A tryptophan on a strand of the bacterial ribosomal silencing factor RsfS marked the site addressed by this 63-residue minibinder. Around it lay a patch of aromatic and aliphatic side chains, with several acidic residues nearby. All structures and outcomes described here were computed, and none was measured in an experiment.

The target sequence was: MAKKNPPKLTRKNLPQEVKLSVKASQDKKAEDIIVLDLRDISSFTDFFVIVTGNSTRQNTAIYESIEQELKKGRLMPIGVEGRNLAEWILIDYGSFVVHVFSKQARGYYSLEKLWGDAPRLSYAGH

The starting binder, which served as the first lead, was: MTYLERFPAVLGESPPEDQAAEIEEITREAEAELEASGPDSSKRLQSIIRILKIFASKLRARQ

In silico complex, binder last:
Amino acid sequence: MAKKNPPKLTRKNLPQEVKLSVKASQDKKAEDIIVLDLRDISSFTDFFVIVTGNSTRQNTAIYESIEQELKKGRLMPIGVEGRNLAEWILIDYGSFVVHVFSKQARGYYSLEKLWGDAPRLSYAGH
Amino acid sequence: MTYLERFPAVLGESPPEDQAAEIEEITREAEAELEASGPDSSKRLQSIIRILKIFASKLRARQ
């Protein structure tokens, strides 16, 4: 309806579904949670949410928590990759993408470095 | 092994155009799978192809 300039990146100004994915991750004790703002960088998606679990079992629990929470609002992923090994689970919601990494996989692929030019929010685990 | 698990390590480090070419090759494999697939799996494959292109495009733009 109304056209608007996106507000500056703050936790408060994130889309609700992005906020819910962060909360669902925190509920399962995900660590090193960041949100990358791709709105001025990519025409294909608006945000990356990147989180870390300490085991593949925890990564699966994080993924399931996110999916269950967003399903309450009837938001389903367009696609999910990496569930079997759970070292990197990618959950594509279209307007944002969630990445659930093991600590080793997060360092190995270094998505944050590739998008080092993106504005970001960090959610301390405390 | 998923298409994303075939990505090179330390994306964006060196040389990014070689990494982009690797991901573009993976993209072509996914595109071939999409062409051979029925309509039931095409949405997931279209999603992953879009994701692969996001990464390749960023690597070619290079920071």

Binder helix 1 touched that tryptophan, W88, along with target E81, L90 and Y109. Helix 3 ran across the site, from target E81 and D92 to W115 and D117.

The first mutant carried I54V, at a helix 3 isoleucine that rested against target F44 and W115. It underperformed the current lead in silico. Valine still reached both rings, and elsewhere small contacts were both gained and lost. With one carbon fewer, it probably filled the space less well.

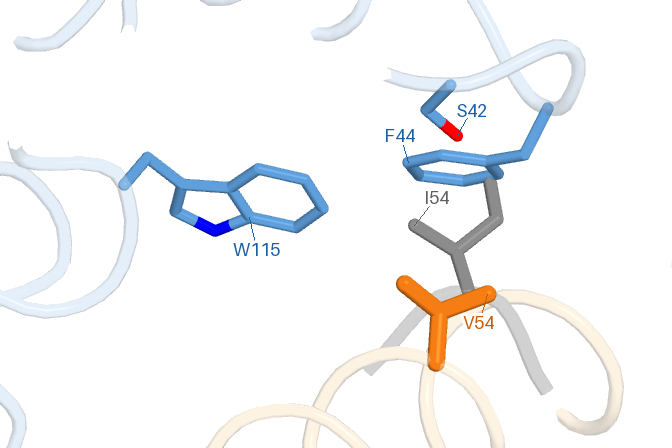
I54V is shown with the old side chain in gray, the new one in orange, and target S42, F44 and W115 in blue. Only one of the repeated predictions is pictured each time, with dashes for its possible hydrogen bonds; the text counts only contacts that most of the models share.

K58E reversed the charge of a helix 3 lysine that lay against target L114 and W115 and formed a salt bridge with D117. The mutation was predicted to weaken binding. Glutamate kept the packing but put a negative charge beside D117. Binder R62 picked up a bridge to that aspartate, apparently without offsetting the repulsion.

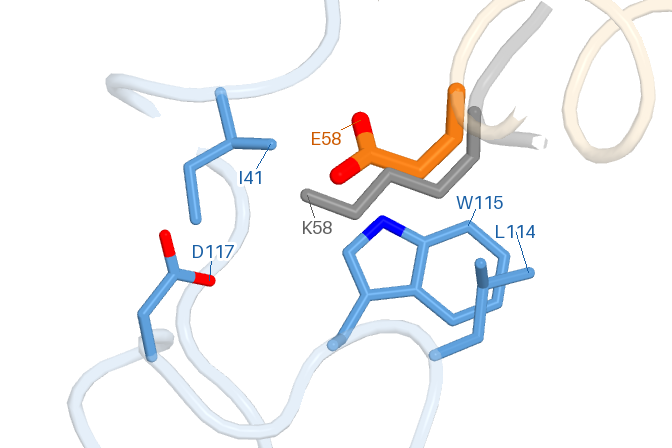
K58E is shown with target I41, L114, W115 and D117.

I54L placed an isomer at the isoleucine touching target F44 and W115. Predicted binding was about the same, and the current lead stayed. Leucine met both rings and also target F48. Together with the valine result, this suggested that side-chain volume mattered more here than branching.

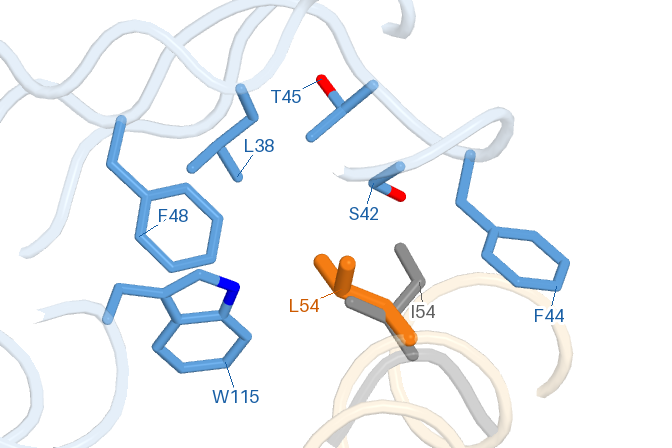
I54L appears among target residues including F44, F48 and W115.

L59N put a polar amide in place of a helix 3 leucine that contacted target L114. It was predicted to destabilize the complex severely. The mutant could not be placed reliably on the target, so its contacts were unknown. Asparagine was probably a poor partner for a leucine, and it also tends to disfavor helices.

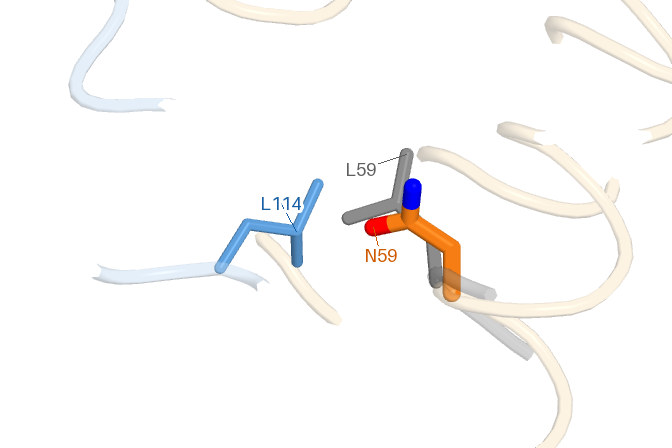
L59N is shown beside target L114.

In helix 1, F7E replaced the phenylalanine lying against target W88. This mutant underperformed the current lead by a wide margin in silico. No dependable bound arrangement emerged, plausibly because a charged group that prefers water had replaced an aromatic partner for the tryptophan.

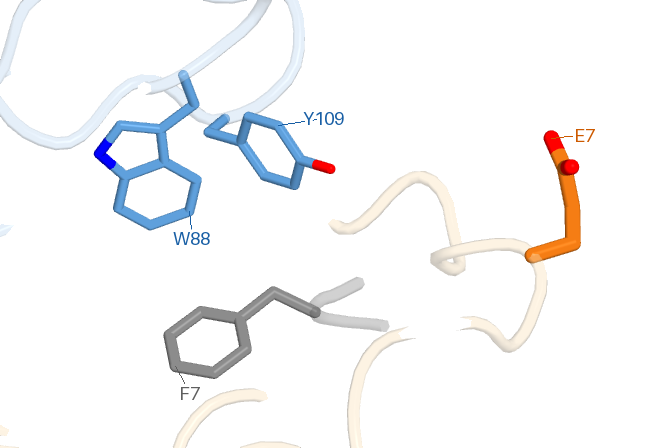
F7E is overlaid on the earlier design's pose, with target W88 and Y109.

R50K altered a helix 3 arginine that formed a salt bridge with target D92 and a hydrogen bond to the backbone of target F44. The swap was expected to hurt greatly. Lysine kept the bridge and touched F44, but the hydrogen bond disappeared, as did the contact between binder S47 and target I78. Charge alone seemed insufficient, perhaps because arginine reaches farther and can bond in several directions.

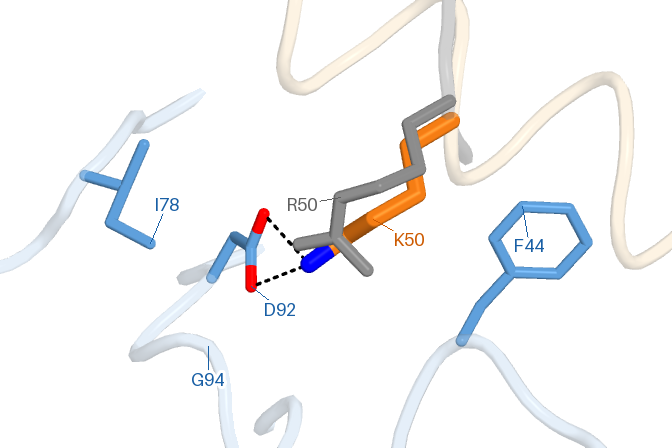
R50K is shown with target F44, I78, D92 and G94.

A9W enlarged a helix 1 alanine that had no consistent contact with the target. A large destabilization of the complex was predicted, and the binder's placement became uncertain. The contacts offered no explanation, although the bulky ring may have disturbed how helix 1 sat.

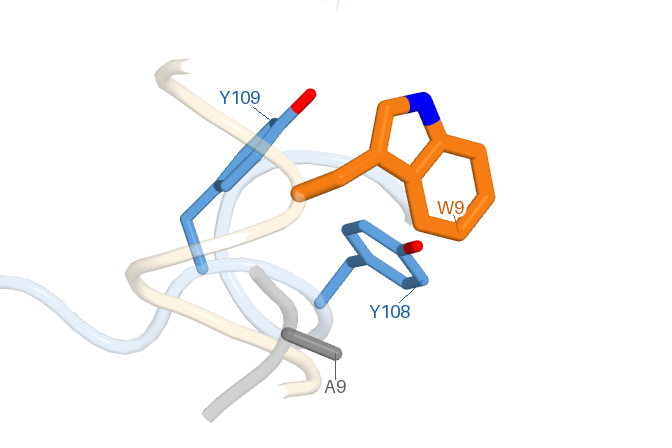
A9W is overlaid on the earlier design's pose, with target Y108 and Y109.

R50Y substituted a ring for the arginine that engaged target D92 and the F44 backbone. It was predicted to weaken binding sharply. The complex had no trustworthy modelled geometry. Tyrosine cannot supply the positive charge, so the two mutants at this position suggested a need for both the charge and the shape of arginine.

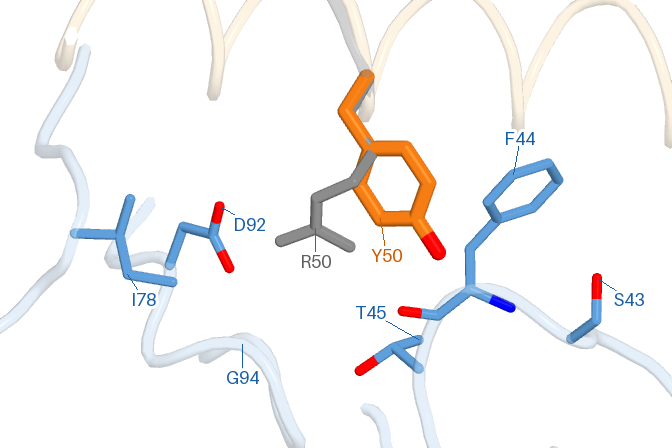
R50Y is overlaid on the earlier design's pose, with target residues including F44, D92 and G94.

R44L changed another helix 3 arginine, this one paired with target E81. In silico, the mutant badly underperformed the current lead. Leucine still touched E81 but could not complement its charge, making the lost salt bridge the likely cause.

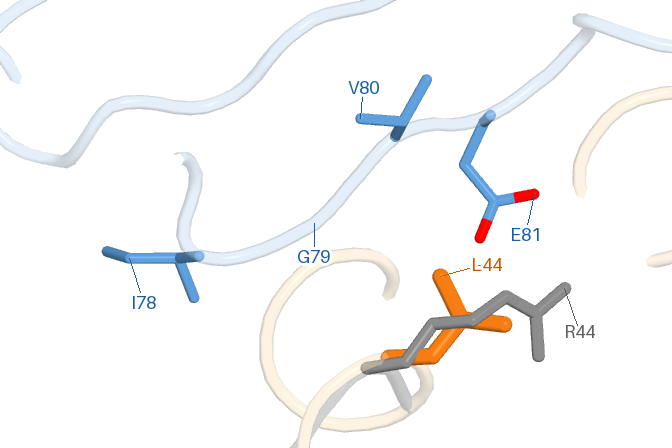
R44L is shown with target I78, G79, V80 and E81.

P8M replaced a helix 1 proline that only grazed target Y109. It was predicted to stabilize the complex greatly, and the mutant became the current lead. Methionine settled against target W88 and Y109, although binder R50 lost its hydrogen bond to the target F44 backbone in this structure. A flexible nonpolar chain probably suited the two rings, and removing proline may also have steadied the helix.

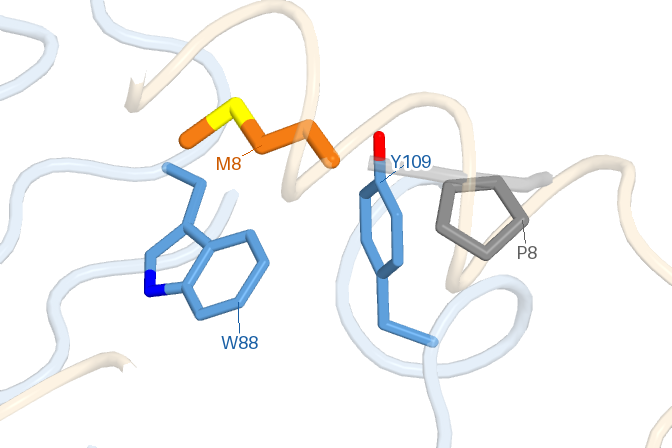
P8M is shown with target W88 and Y109, with the old binder overlaid on the new pose.

On that background, R62N shortened a helix 3 arginine that leaned on target L114. The mutation was expected to help and was carried forward. Asparagine formed a hydrogen bond to the L114 backbone, while binder K58 gained a contact with target I41. The short amide may have offered a better-defined interaction than the long, mobile arginine.

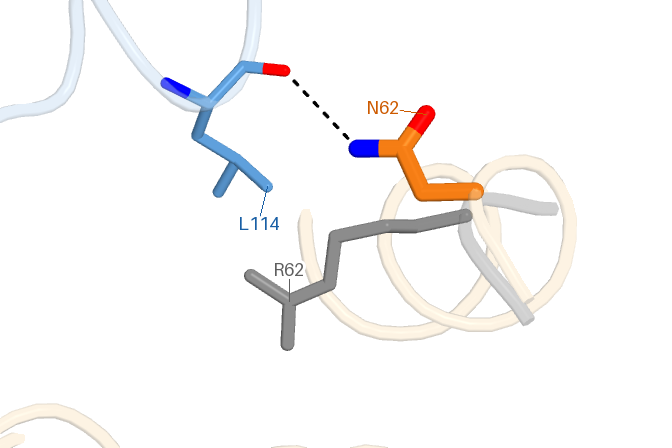
R62N is shown beside target L114.

L4F introduced a ring at a helix 1 leucine that touched target E81 in the current lead. This mutant outperformed the lead in silico and replaced it, retaining P8M and R62N. Phenylalanine contacted target E81, G82, W88 and L90, so its broad face probably covered the surface beside the tryptophan more fully.

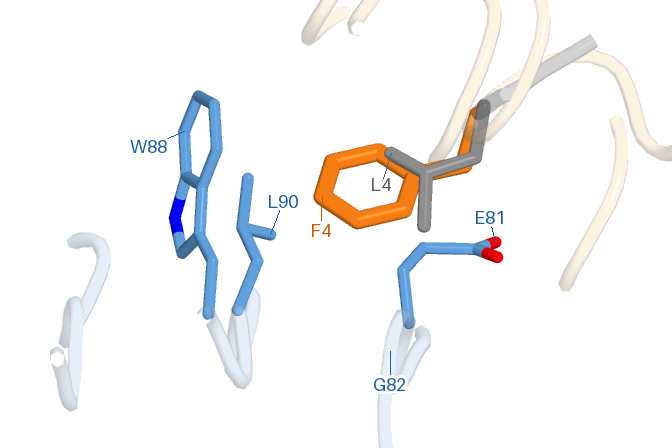
L4F is shown with target E81, G82, W88 and L90.

L11I moved the branch point of a helix 1 leucine lying against target W88 and Y109. It was expected neither to help nor to hurt, and was not kept. Isoleucine touched only Y109, suggesting that this position's contact with W88 was dispensable.

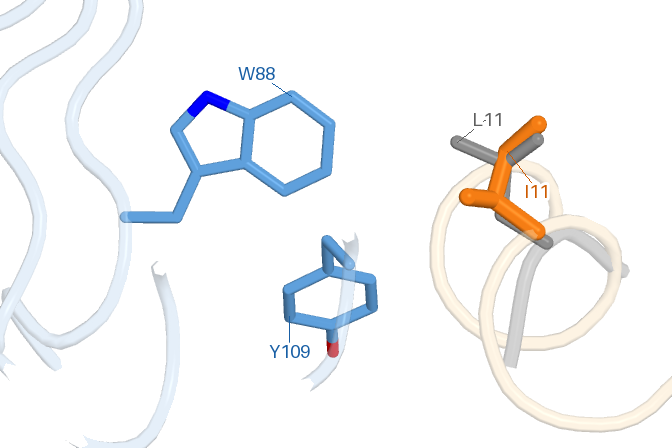
L11I appears beside target W88 and Y109.

K53R exchanged one basic residue for another where helix 3 met target F44. The predicted stability of the complex hardly changed, so lysine stayed. Arginine made the same contact and found no new polar partner.

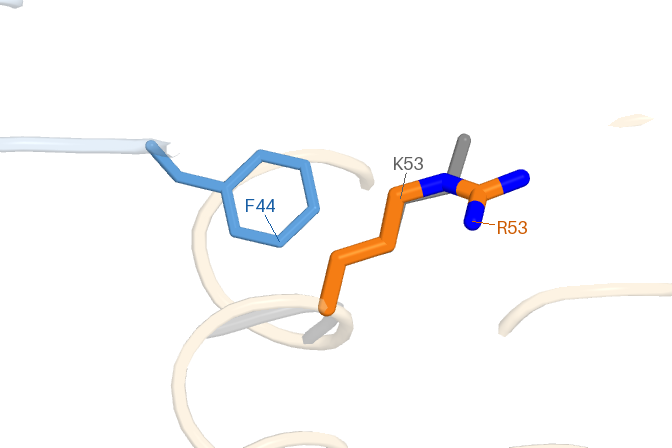
K53R is shown with target F44.

K53V made that lysine beside target F44 short and uncharged. The mutant performed on a par with the current lead in silico and was set aside. Valine still touched F44, though binder I54 lost contact with target F48. Neither length nor charge appeared important at position 53.

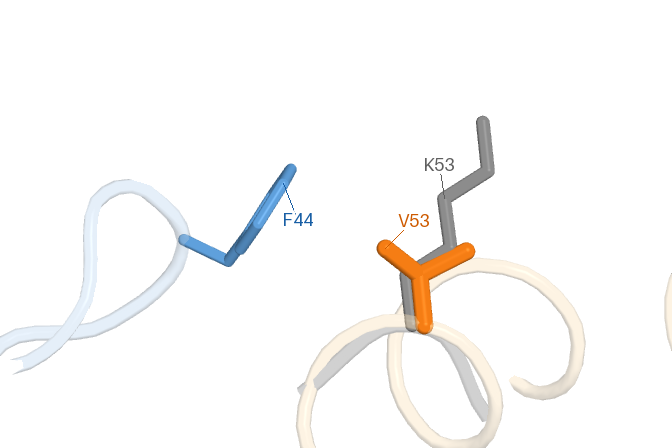
K53V is shown with target F44.

L11F enlarged the leucine contacting target W88 and Y109. Predicted binding remained about the same, and the current lead stood. Phenylalanine kept both contacts and added target L111 and L114. The contacts did not explain why this wider reach brought no gain.

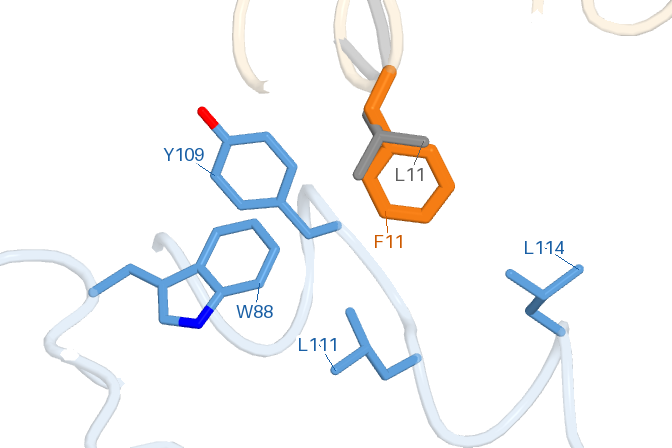
L11F is shown with target W88, Y109, L111 and L114.

The best design overall combined L4F, P8M and R62N. It far outperformed the start in silico, and its interface was modelled with confidence. Its sequence was: MTYFERFMAVLGESPPEDQAAEIEEITREAEAELEASGPDSSKRLQSIIRILKIFASKLRANQ

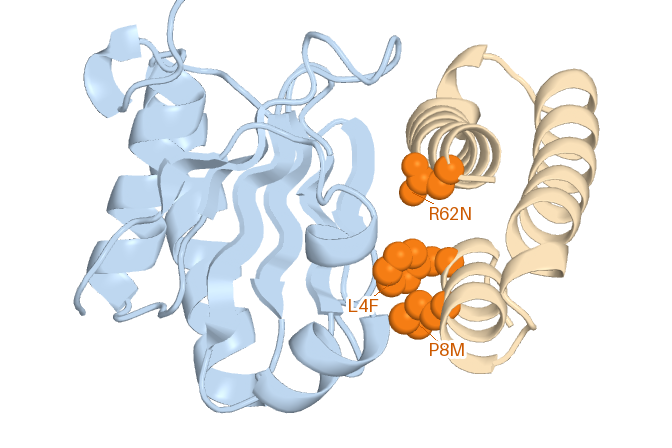
The final complex is shown with the target in pale blue, the binder in pale orange, and the side chains from L4F, P8M and R62N as orange spheres.

The predictions favored a binder that surrounded target W88 with nonpolar side chains from helix 1: aromatic rings at positions 4 and 7, and methionine at 8, which also reached target Y109. Position 11 accepted leucine, isoleucine or phenylalanine. On helix 3, they favored isoleucine or leucine at 54, against target F44 and W115, and leucine at 59, against target L114. Binder I51 and F55 also lay in this hydrophobic core but were never varied, while position 53 tolerated both substitutions tried.

Around the core, the predictions favored a positive partner for each acidic residue: binder R44 for target E81, binder R50 for target D92, and binder K58 for target D117. Target backbone groups offered further anchors, with F44 and G94 bonding to binder R50 in the final structure, and L114 to binder N62. The changes to avoid, as computed, were breaking those salt bridges, substituting even lysine at 50, shrinking 54, placing polar residues at 7 or 59, and putting a bulky ring at 9.